# Mutating a helical minibinder against the ribosomal silencing factor RsfS

## The starting design

The starting design was a 63-residue minibinder with three helices, modelled against the ribosomal silencing factor RsfS.

Target sequence: MAATARAIDLARAAAAAAQDKLATDVMAIDVSDQLALTDVFVIASAESERQVSAVVDAVEERLHELQAKPIRREGQREGRWVLLDFGDIVVHVQHEEDREFYALERLWRDCPPIDLDEA

Starting binder sequence: MNSPEEYIELLIAYRDFKKYSEKKGLDSPIYKEIYNIVKEARKNGSSSYKKALRDIEKILEAL

Here is the predicted structure of the unmutated complex.
Amino acid sequence: MAATARAIDLARAAAAAAQDKLATDVMAIDVSDQLALTDVFVIASAESERQVSAVVDAVEERLHELQAKPIRREGQREGRWVLLDFGDIVVHVQHEEDREFYALERLWRDCPPIDLDEA
Amino acid sequence: MNSPEEYIELLIAYRDFKKYSEKKGLDSPIYKEIYNIVKEARKNGSSSYKKALRDIEKILEAL
């Protein structure tokens, strides 16, 4: 099973929006084979809570232009790990310390990455 | 645990059970039950995550 074209488009748009706000270590993982509930995790790091918030806002704005709105937001009050669940994809924006501590990509390392350099 | 962490724990529980079911060759109504628990917790939000995890744990213990 593989992520849908829609999910890949949303993931690449979210990654680009995060990169425009200078997020680092941006990656996307096709989790569709393991998680029938969603297709792609996008993970991005930021150096401060303020930058986490800026990345989150940019991702939401960009995906809204693509007709995707979050069904869930988690962690926004603390601002160190914000999870945006768009259904087809889930976006994780983490302060770099939380990115290193939780290391979410290791939990899904058996899943194939999505190439973010292809447009 | 914070709410993004609890949310991820739900997805891990679902993934691990899905792998178990496929490895055993089970076409199980239990798989559908766990899927629905996670789907409903996803809709209901962070107040529901701990109960959902406990419900999944009970199902797994009965196996």

Helix 1 supplied most of the interface. Its P4, Y7 and I8 lay on target strands bearing F41, W81, L83 and H92, while L11, I12 and Y14 reached the target's L35, W108 and L37, among others. Helix 2 met target L37 and formed a salt bridge from R42 to target D85. Y49 in helix 3 hydrogen-bonded to target E74.

Every structure and outcome described here was computed, and none was measured. Each trial was compared with the baseline, the best design up to that point.

## Trial 1: N to T at position 2, S to L at position 3

This pair of mutations at the binder's N-terminus was predicted to be damaging. N2 had only grazed the target, but S3 had hydrogen-bonded to target E74. Leucine kept the packing without the bond, a plausible cost beside a carboxylate, although the mutations were not separated.

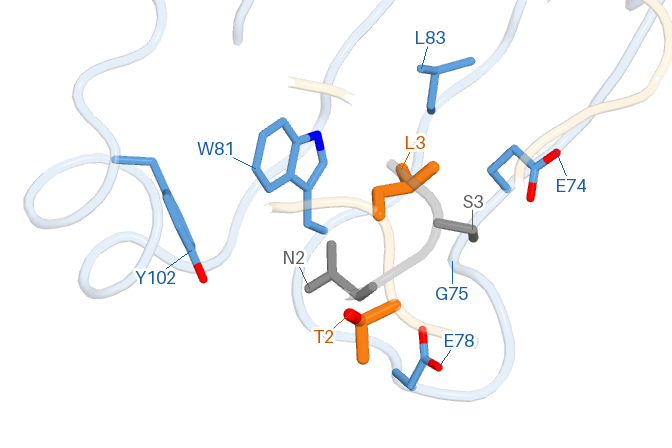
N to T at position 2 and S to L at position 3 near target E74, W81 and Y102, with old side chains gray, new ones orange and target residues blue. Only one of the repeated predictions is pictured each time, with dashes for its possible hydrogen bonds; the discussion ignores those that don't recur across predictions.

## Trial 2: L to M at position 11

Computed binding went up with this helix 1 mutation, which entered the baseline. Leucine had contacted target L35 and F41, whereas methionine contacted L35 and W108. Binder Y7 also settled against target F41, V90 and H92, although hydrogen bonds from S3 and Y7 were lost. The flexible, unbranched methionine may have let the helix sit better on this hydrophobic surface.

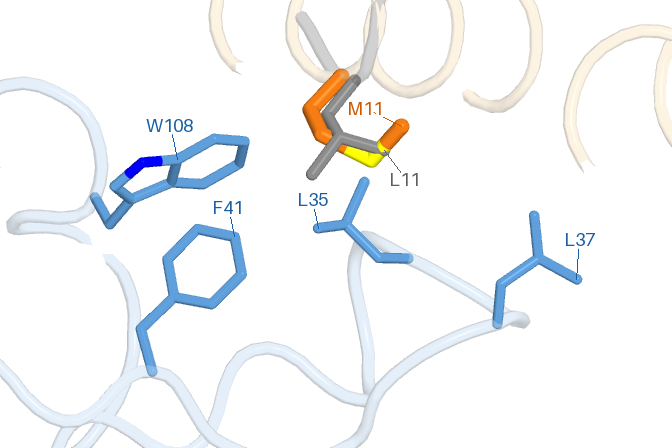
L to M at position 11 among target L35, L37, F41 and W108.

## Trial 3: I to M at position 8, R to L at position 42, K to D at position 43

The modelled interface improved, and all three mutations were carried forward. In helix 1, M8 exchanged isoleucine's contacts with target W81 and H92 for F41 and W108, while keeping L104. In helix 2, L42 gave up arginine's hydrogen bonds and its salt bridge to target D85, but took over the backbone hydrogen bond to target R72 from position 43. Binder M11 also reached target L37, and binder K19 paired with target D110. Better hydrophobic packing may have outweighed the polar losses, but no single mutation could be credited.

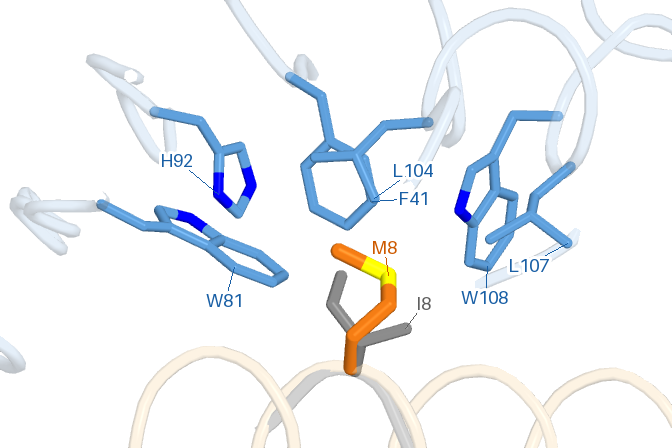
I to M at position 8 among target F41, W81, H92, L104 and W108.

## Trial 4: I to F at position 12, R to V at position 15, D to E at position 43

Computed binding fell steeply, and the binder could not be placed reliably. In the baseline, I12 had rested on target L107, while R15 lay against target Q34 and W108 and hydrogen-bonded to the L107 backbone. D43 had been peripheral. Valine could not make that bond and phenylalanine may have crowded the site, but neither explanation was tested alone.

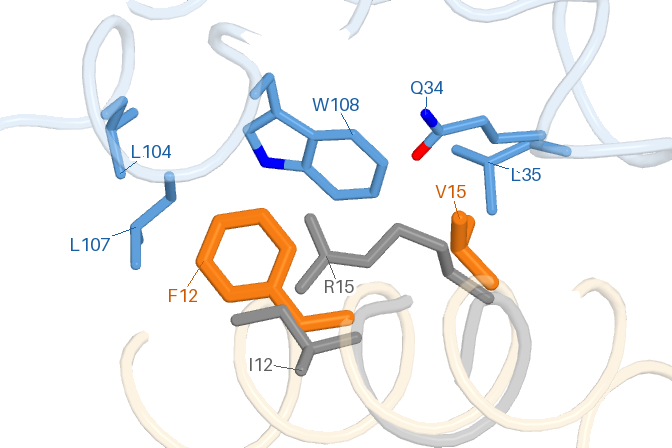
I to F at position 12 and R to V at position 15, laid onto the earlier design's pose beside target Q34, L107 and W108.

## Trial 5: R to E at position 54

This charge reversal in helix 3 was predicted to be tolerated, and the baseline stood. Neither side chain made lasting contact with the target, consistent with a position outside the interface.

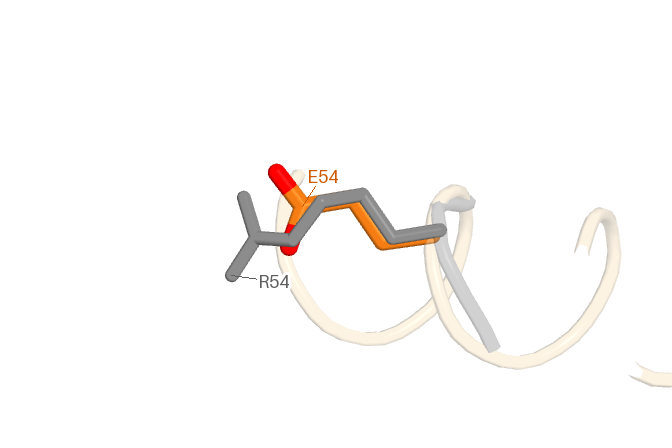
R to E at position 54, with no target residue close enough to be drawn.

## Trial 6: I to V at position 12

Computed binding held roughly level, so the mutation was not adopted. The shorter valine lost isoleucine's contact with target L107 and only brushed W108, while binder M8 gained target W81. The two shifts may have offset each other.

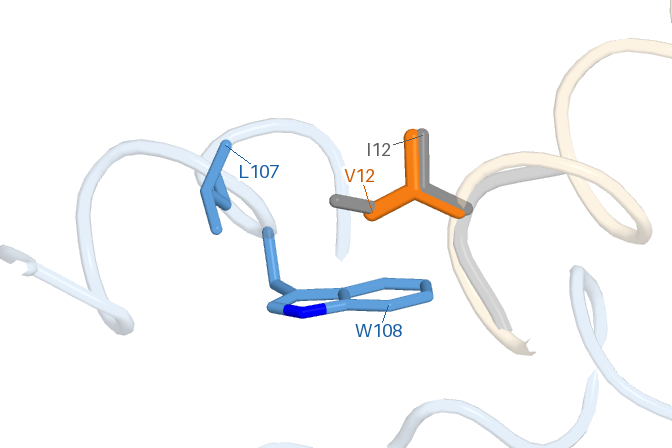
I to V at position 12 beside target L107 and W108.

## Trial 7: Y to H at position 7

The modelled interface deteriorated. Tyrosine had spanned target L83, V90 and H92, but histidine reached only L83. Although binder E5 gained target W81, the smaller, more polar ring probably covered these strands less well.

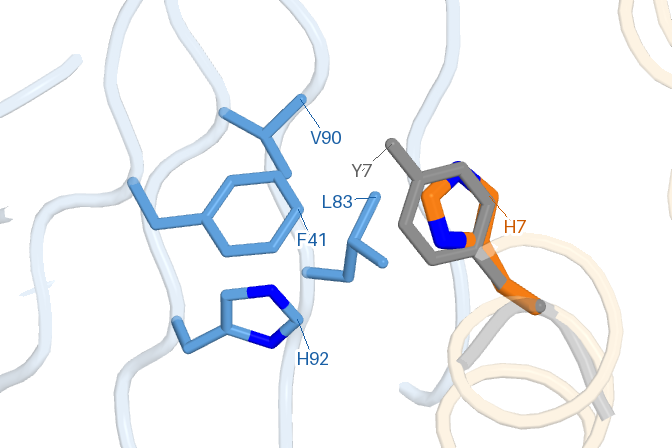
Y to H at position 7 against target F41, L83, V90 and H92.

## Trial 8: K to N at position 18, E to K at position 22, S to A at position 46

These mutations were predicted to be tolerated and left the baseline in place. K18 had hydrogen-bonded to the backbone of target D33, and asparagine bonded to that of Q34 instead, apparently an adequate substitute. Position 22 stayed clear of the target, and position 46 remained at the fringe of target E74.

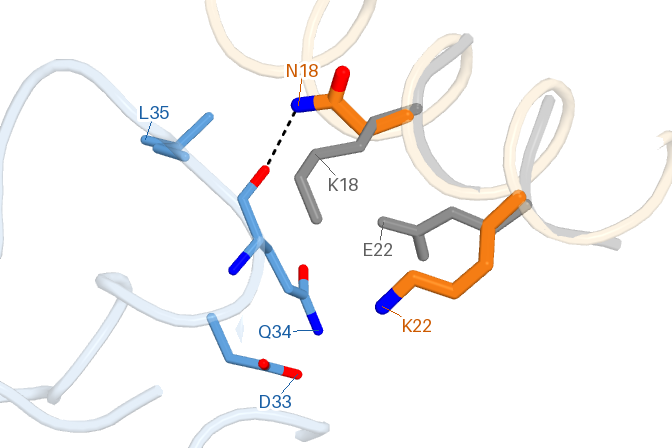
K to N at position 18 and E to K at position 22, with target D33, Q34 and L35.

## Trial 9: Y to H at position 7, E to G at position 9

The pair was predicted to be severely damaging, leaving no dependable binding mode. E9 had made no stable target contact, but glycine favors helices poorly. It may have loosened helix 1 and compounded the cost of replacing Y7.

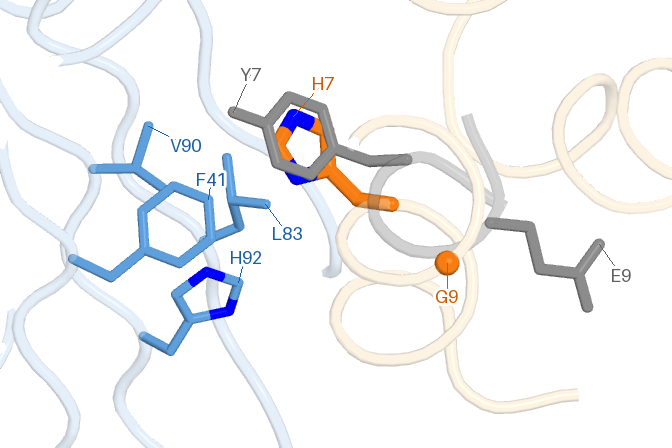
Y to H at position 7 and E to G at position 9, with target F41, L83, V90 and H92.

## Trial 10: P to G at position 4, R to K at position 15, S to N at position 46

Computed binding went down sharply. P4 had nestled among target E74, G75, W81 and L83, whereas glycine scarcely reached W81. K15 preserved arginine's packing on target Q34 and W108 but lost the hydrogen bond to the L107 backbone. Position 46 remained marginal. Either loss in helix 1 could have contributed, and new contacts from binder Y7 and M8 did not compensate.

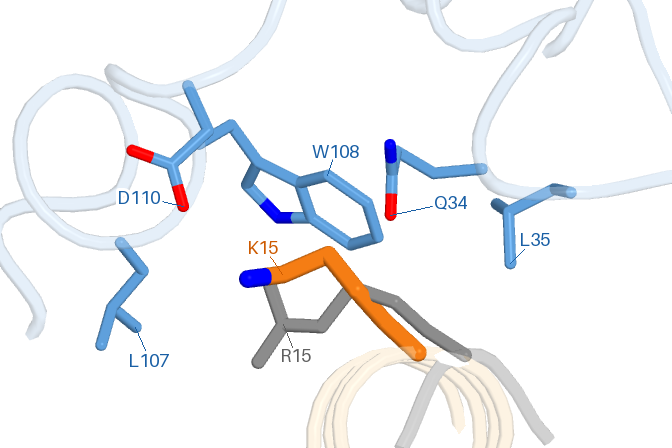
R to K at position 15 among target Q34, L107, W108 and D110.

## Trial 11: Y to H at position 7, S to E at position 28

The modelled interface was about as good as that of the baseline, which was retained. H7 again lost target V90 and H92, while binder E5 gained target W81 and binder M11 gained target F41. Position 28, in a binder loop, made no lasting target contact before or after. The contacts did not clearly explain why histidine was tolerated here.

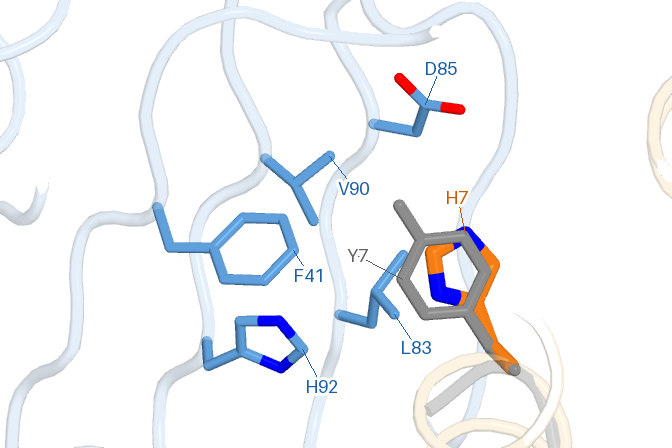
Y to H at position 7 near target F41, L83, D85, V90 and H92.

## Trial 12: M to L at position 8, M to S at position 11, L to K at position 42

The modelled interface deteriorated greatly. L8 left target F41 and W108 for W81 and L107, and the small, polar S11 lost target L37. K42 kept the backbone bond to target R72 and added contact with L37. Poorer filling of the central hydrophobic patch was a likely cause, though the effects could not be separated.

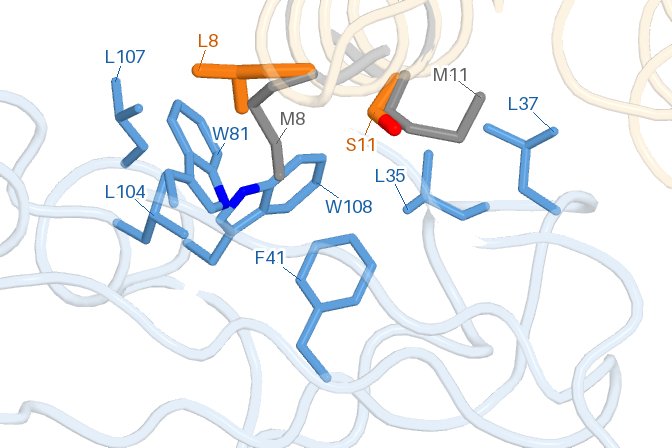
M to L at position 8 and M to S at position 11 among target L35, L37, F41, L104 and W108.

## Trial 13: I to V at position 12, Y to S at position 14

These helix 1 mutations were predicted to be advantageous, and both joined the baseline. V12 kept the contact with target L107, while S14 largely gave up tyrosine's packing on target L35. Binder M8 gained target L107 and binder L42 gained L37, although Y7 lost target H92. Since valine alone had been neutral, the benefit probably came from serine or from the combination, perhaps because less bulk let neighboring residues settle closer.

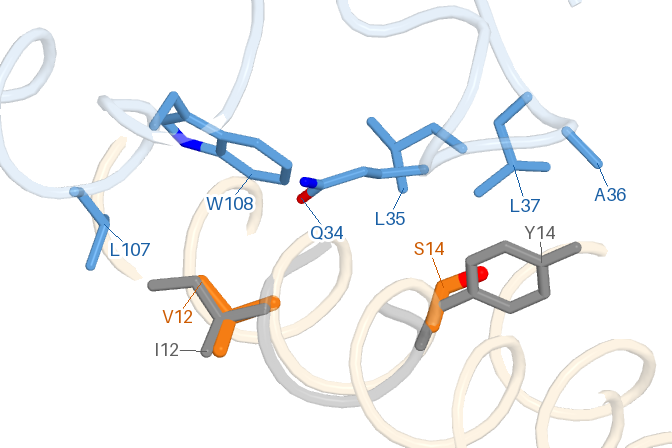
I to V at position 12 and Y to S at position 14 beside target L35, L37, L107 and W108.

## Trial 14: E to I at position 5, Y to K at position 7

Computed binding dropped heavily, and no credible pose emerged. E5 had hydrogen-bonded to target Y102, and Y7 had covered target L83 and V90. The mutations removed a hydrogen-bond acceptor and brought a charge to a hydrophobic site, either of which may have been costly.

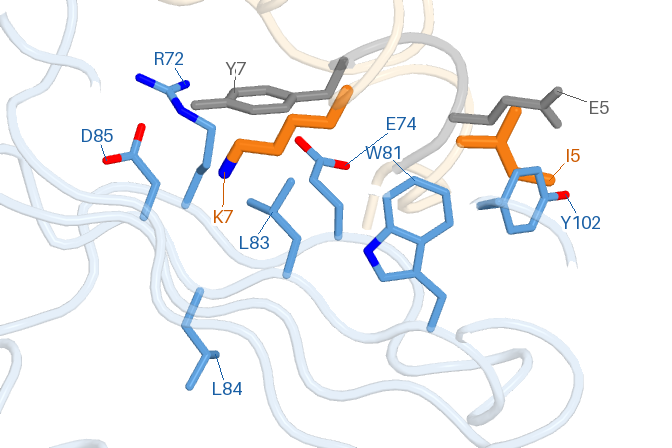
E to I at position 5 and Y to K at position 7, laid onto the earlier design's pose near target W81, L83 and Y102.

## Trial 15: Y to H at position 7

On the updated baseline, this mutation was predicted to be damaging. Histidine retained tyrosine's contacts with target L83 and V90, so lost partners at this position did not explain the result. Binder V12 did lose target L107 while E5 gained target W81, suggesting a small shift of the helix.

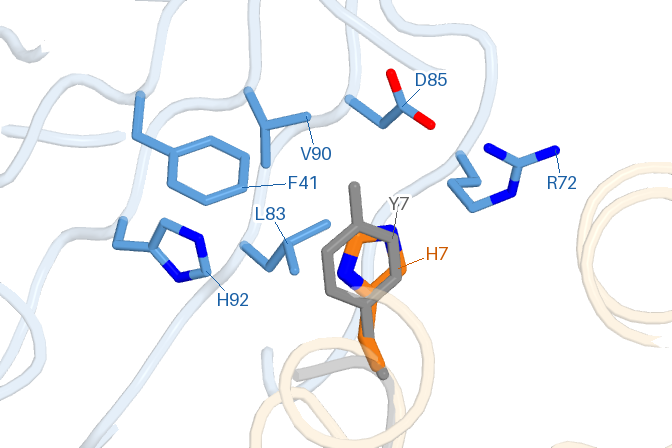
Y to H at position 7 with target F41, L83, V90 and H92.

## Trial 16: E to D at position 5, M to L at position 8, Y to W at position 49

Though chemically conservative, these mutations were predicted to be highly damaging and gave no trustworthy pose. In the baseline, E5 had bonded to target Y102, M8 had touched target F41, W81, L104, L107 and W108, and Y49 had bonded to target E74. Shorter reach, branching or the missing hydroxyl could each have contributed.

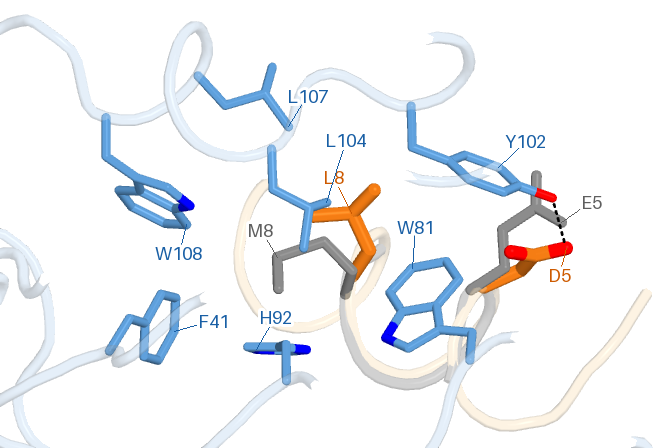
E to D at position 5 and M to L at position 8 among target F41, W81, Y102, L104 and W108.

## Trial 17: V to A at position 38

Computed binding went down by a large margin with this helix 2 mutation. Both side chains only grazed target L37, so direct contact offered little explanation. Binder M8 and V12 lost target L107, while helix 2 gained contacts with target A36 and L37. Valine may have supported the arrangement of the binder's own helices.

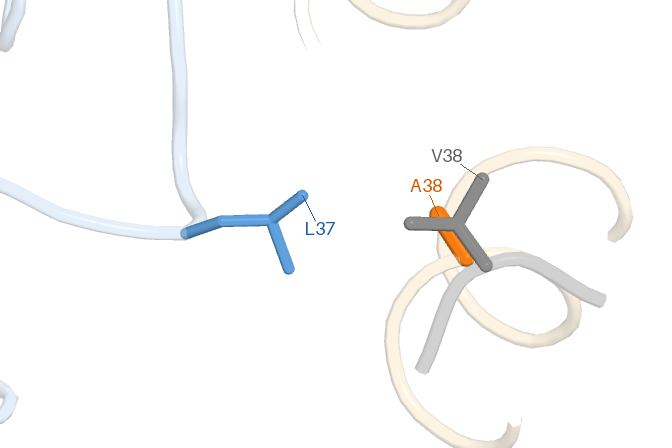
V to A at position 38 beside target L37.

## Trial 18: Y to F at position 35

Removing this hydroxyl in helix 2 was predicted to be tolerated, and the baseline was kept. Phenylalanine preserved the contact with target L37 and added A36, suggesting that the ring sufficed here.

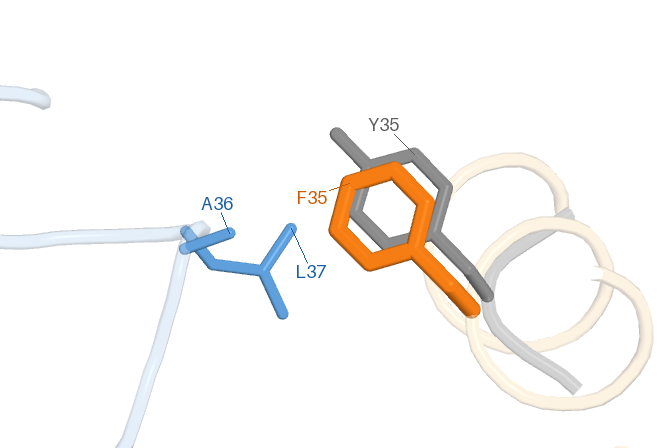
Y to F at position 35 beside target A36 and L37.

## The final design

The best design was the one from trial 13, with a confidently modelled interface and far better predicted binding than the start. It carried I to M at position 8, L to M at position 11, I to V at position 12, Y to S at position 14, R to L at position 42 and K to D at position 43.

Final binder sequence: MNSPEEYMELMVASRDFKKYSEKKGLDSPIYKEIYNIVKEALDNGSSSYKKALRDIEKILEAL

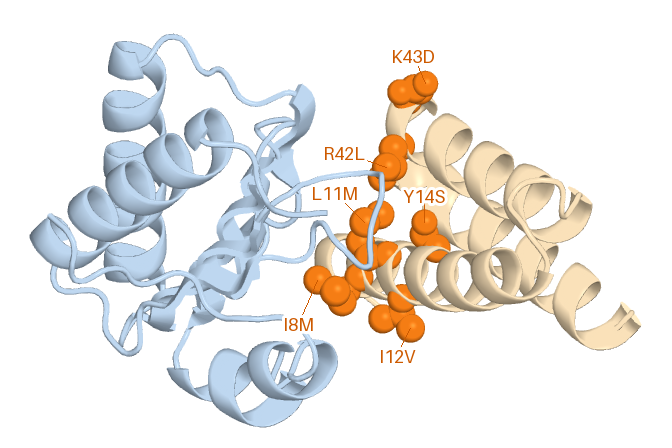
The whole final complex, with the target pale blue, the binder pale orange and side chains that differ from the start shown as orange spheres.

## What the target favors in a binder

The predictions favored a helix laying flexible hydrophobic side chains across target L35, L37, F41, W81, L104, L107 and W108. Methionine suited binder position 11 and, with less direct evidence, position 8. They were flanked by proline at 4, tyrosine at 7 and valine or isoleucine at 12. Position 14 could be small, and an aromatic ring at 35 and leucine at 42 covered target L37.

Polar contacts lined the edges: binder S3 and Y49 with target E74, E5 with target Y102, and R15 with the target's L107 backbone. Variants that replaced these residues fared worse, though always alongside other mutations. The starting salt bridge to target D85 appeared dispensable.

The predictions argued against shrinking V38 and, in most settings, against histidine at 7. More tentatively, they disfavored glycine in helix 1, leucine at 8, lysine at 7 and serine at 11.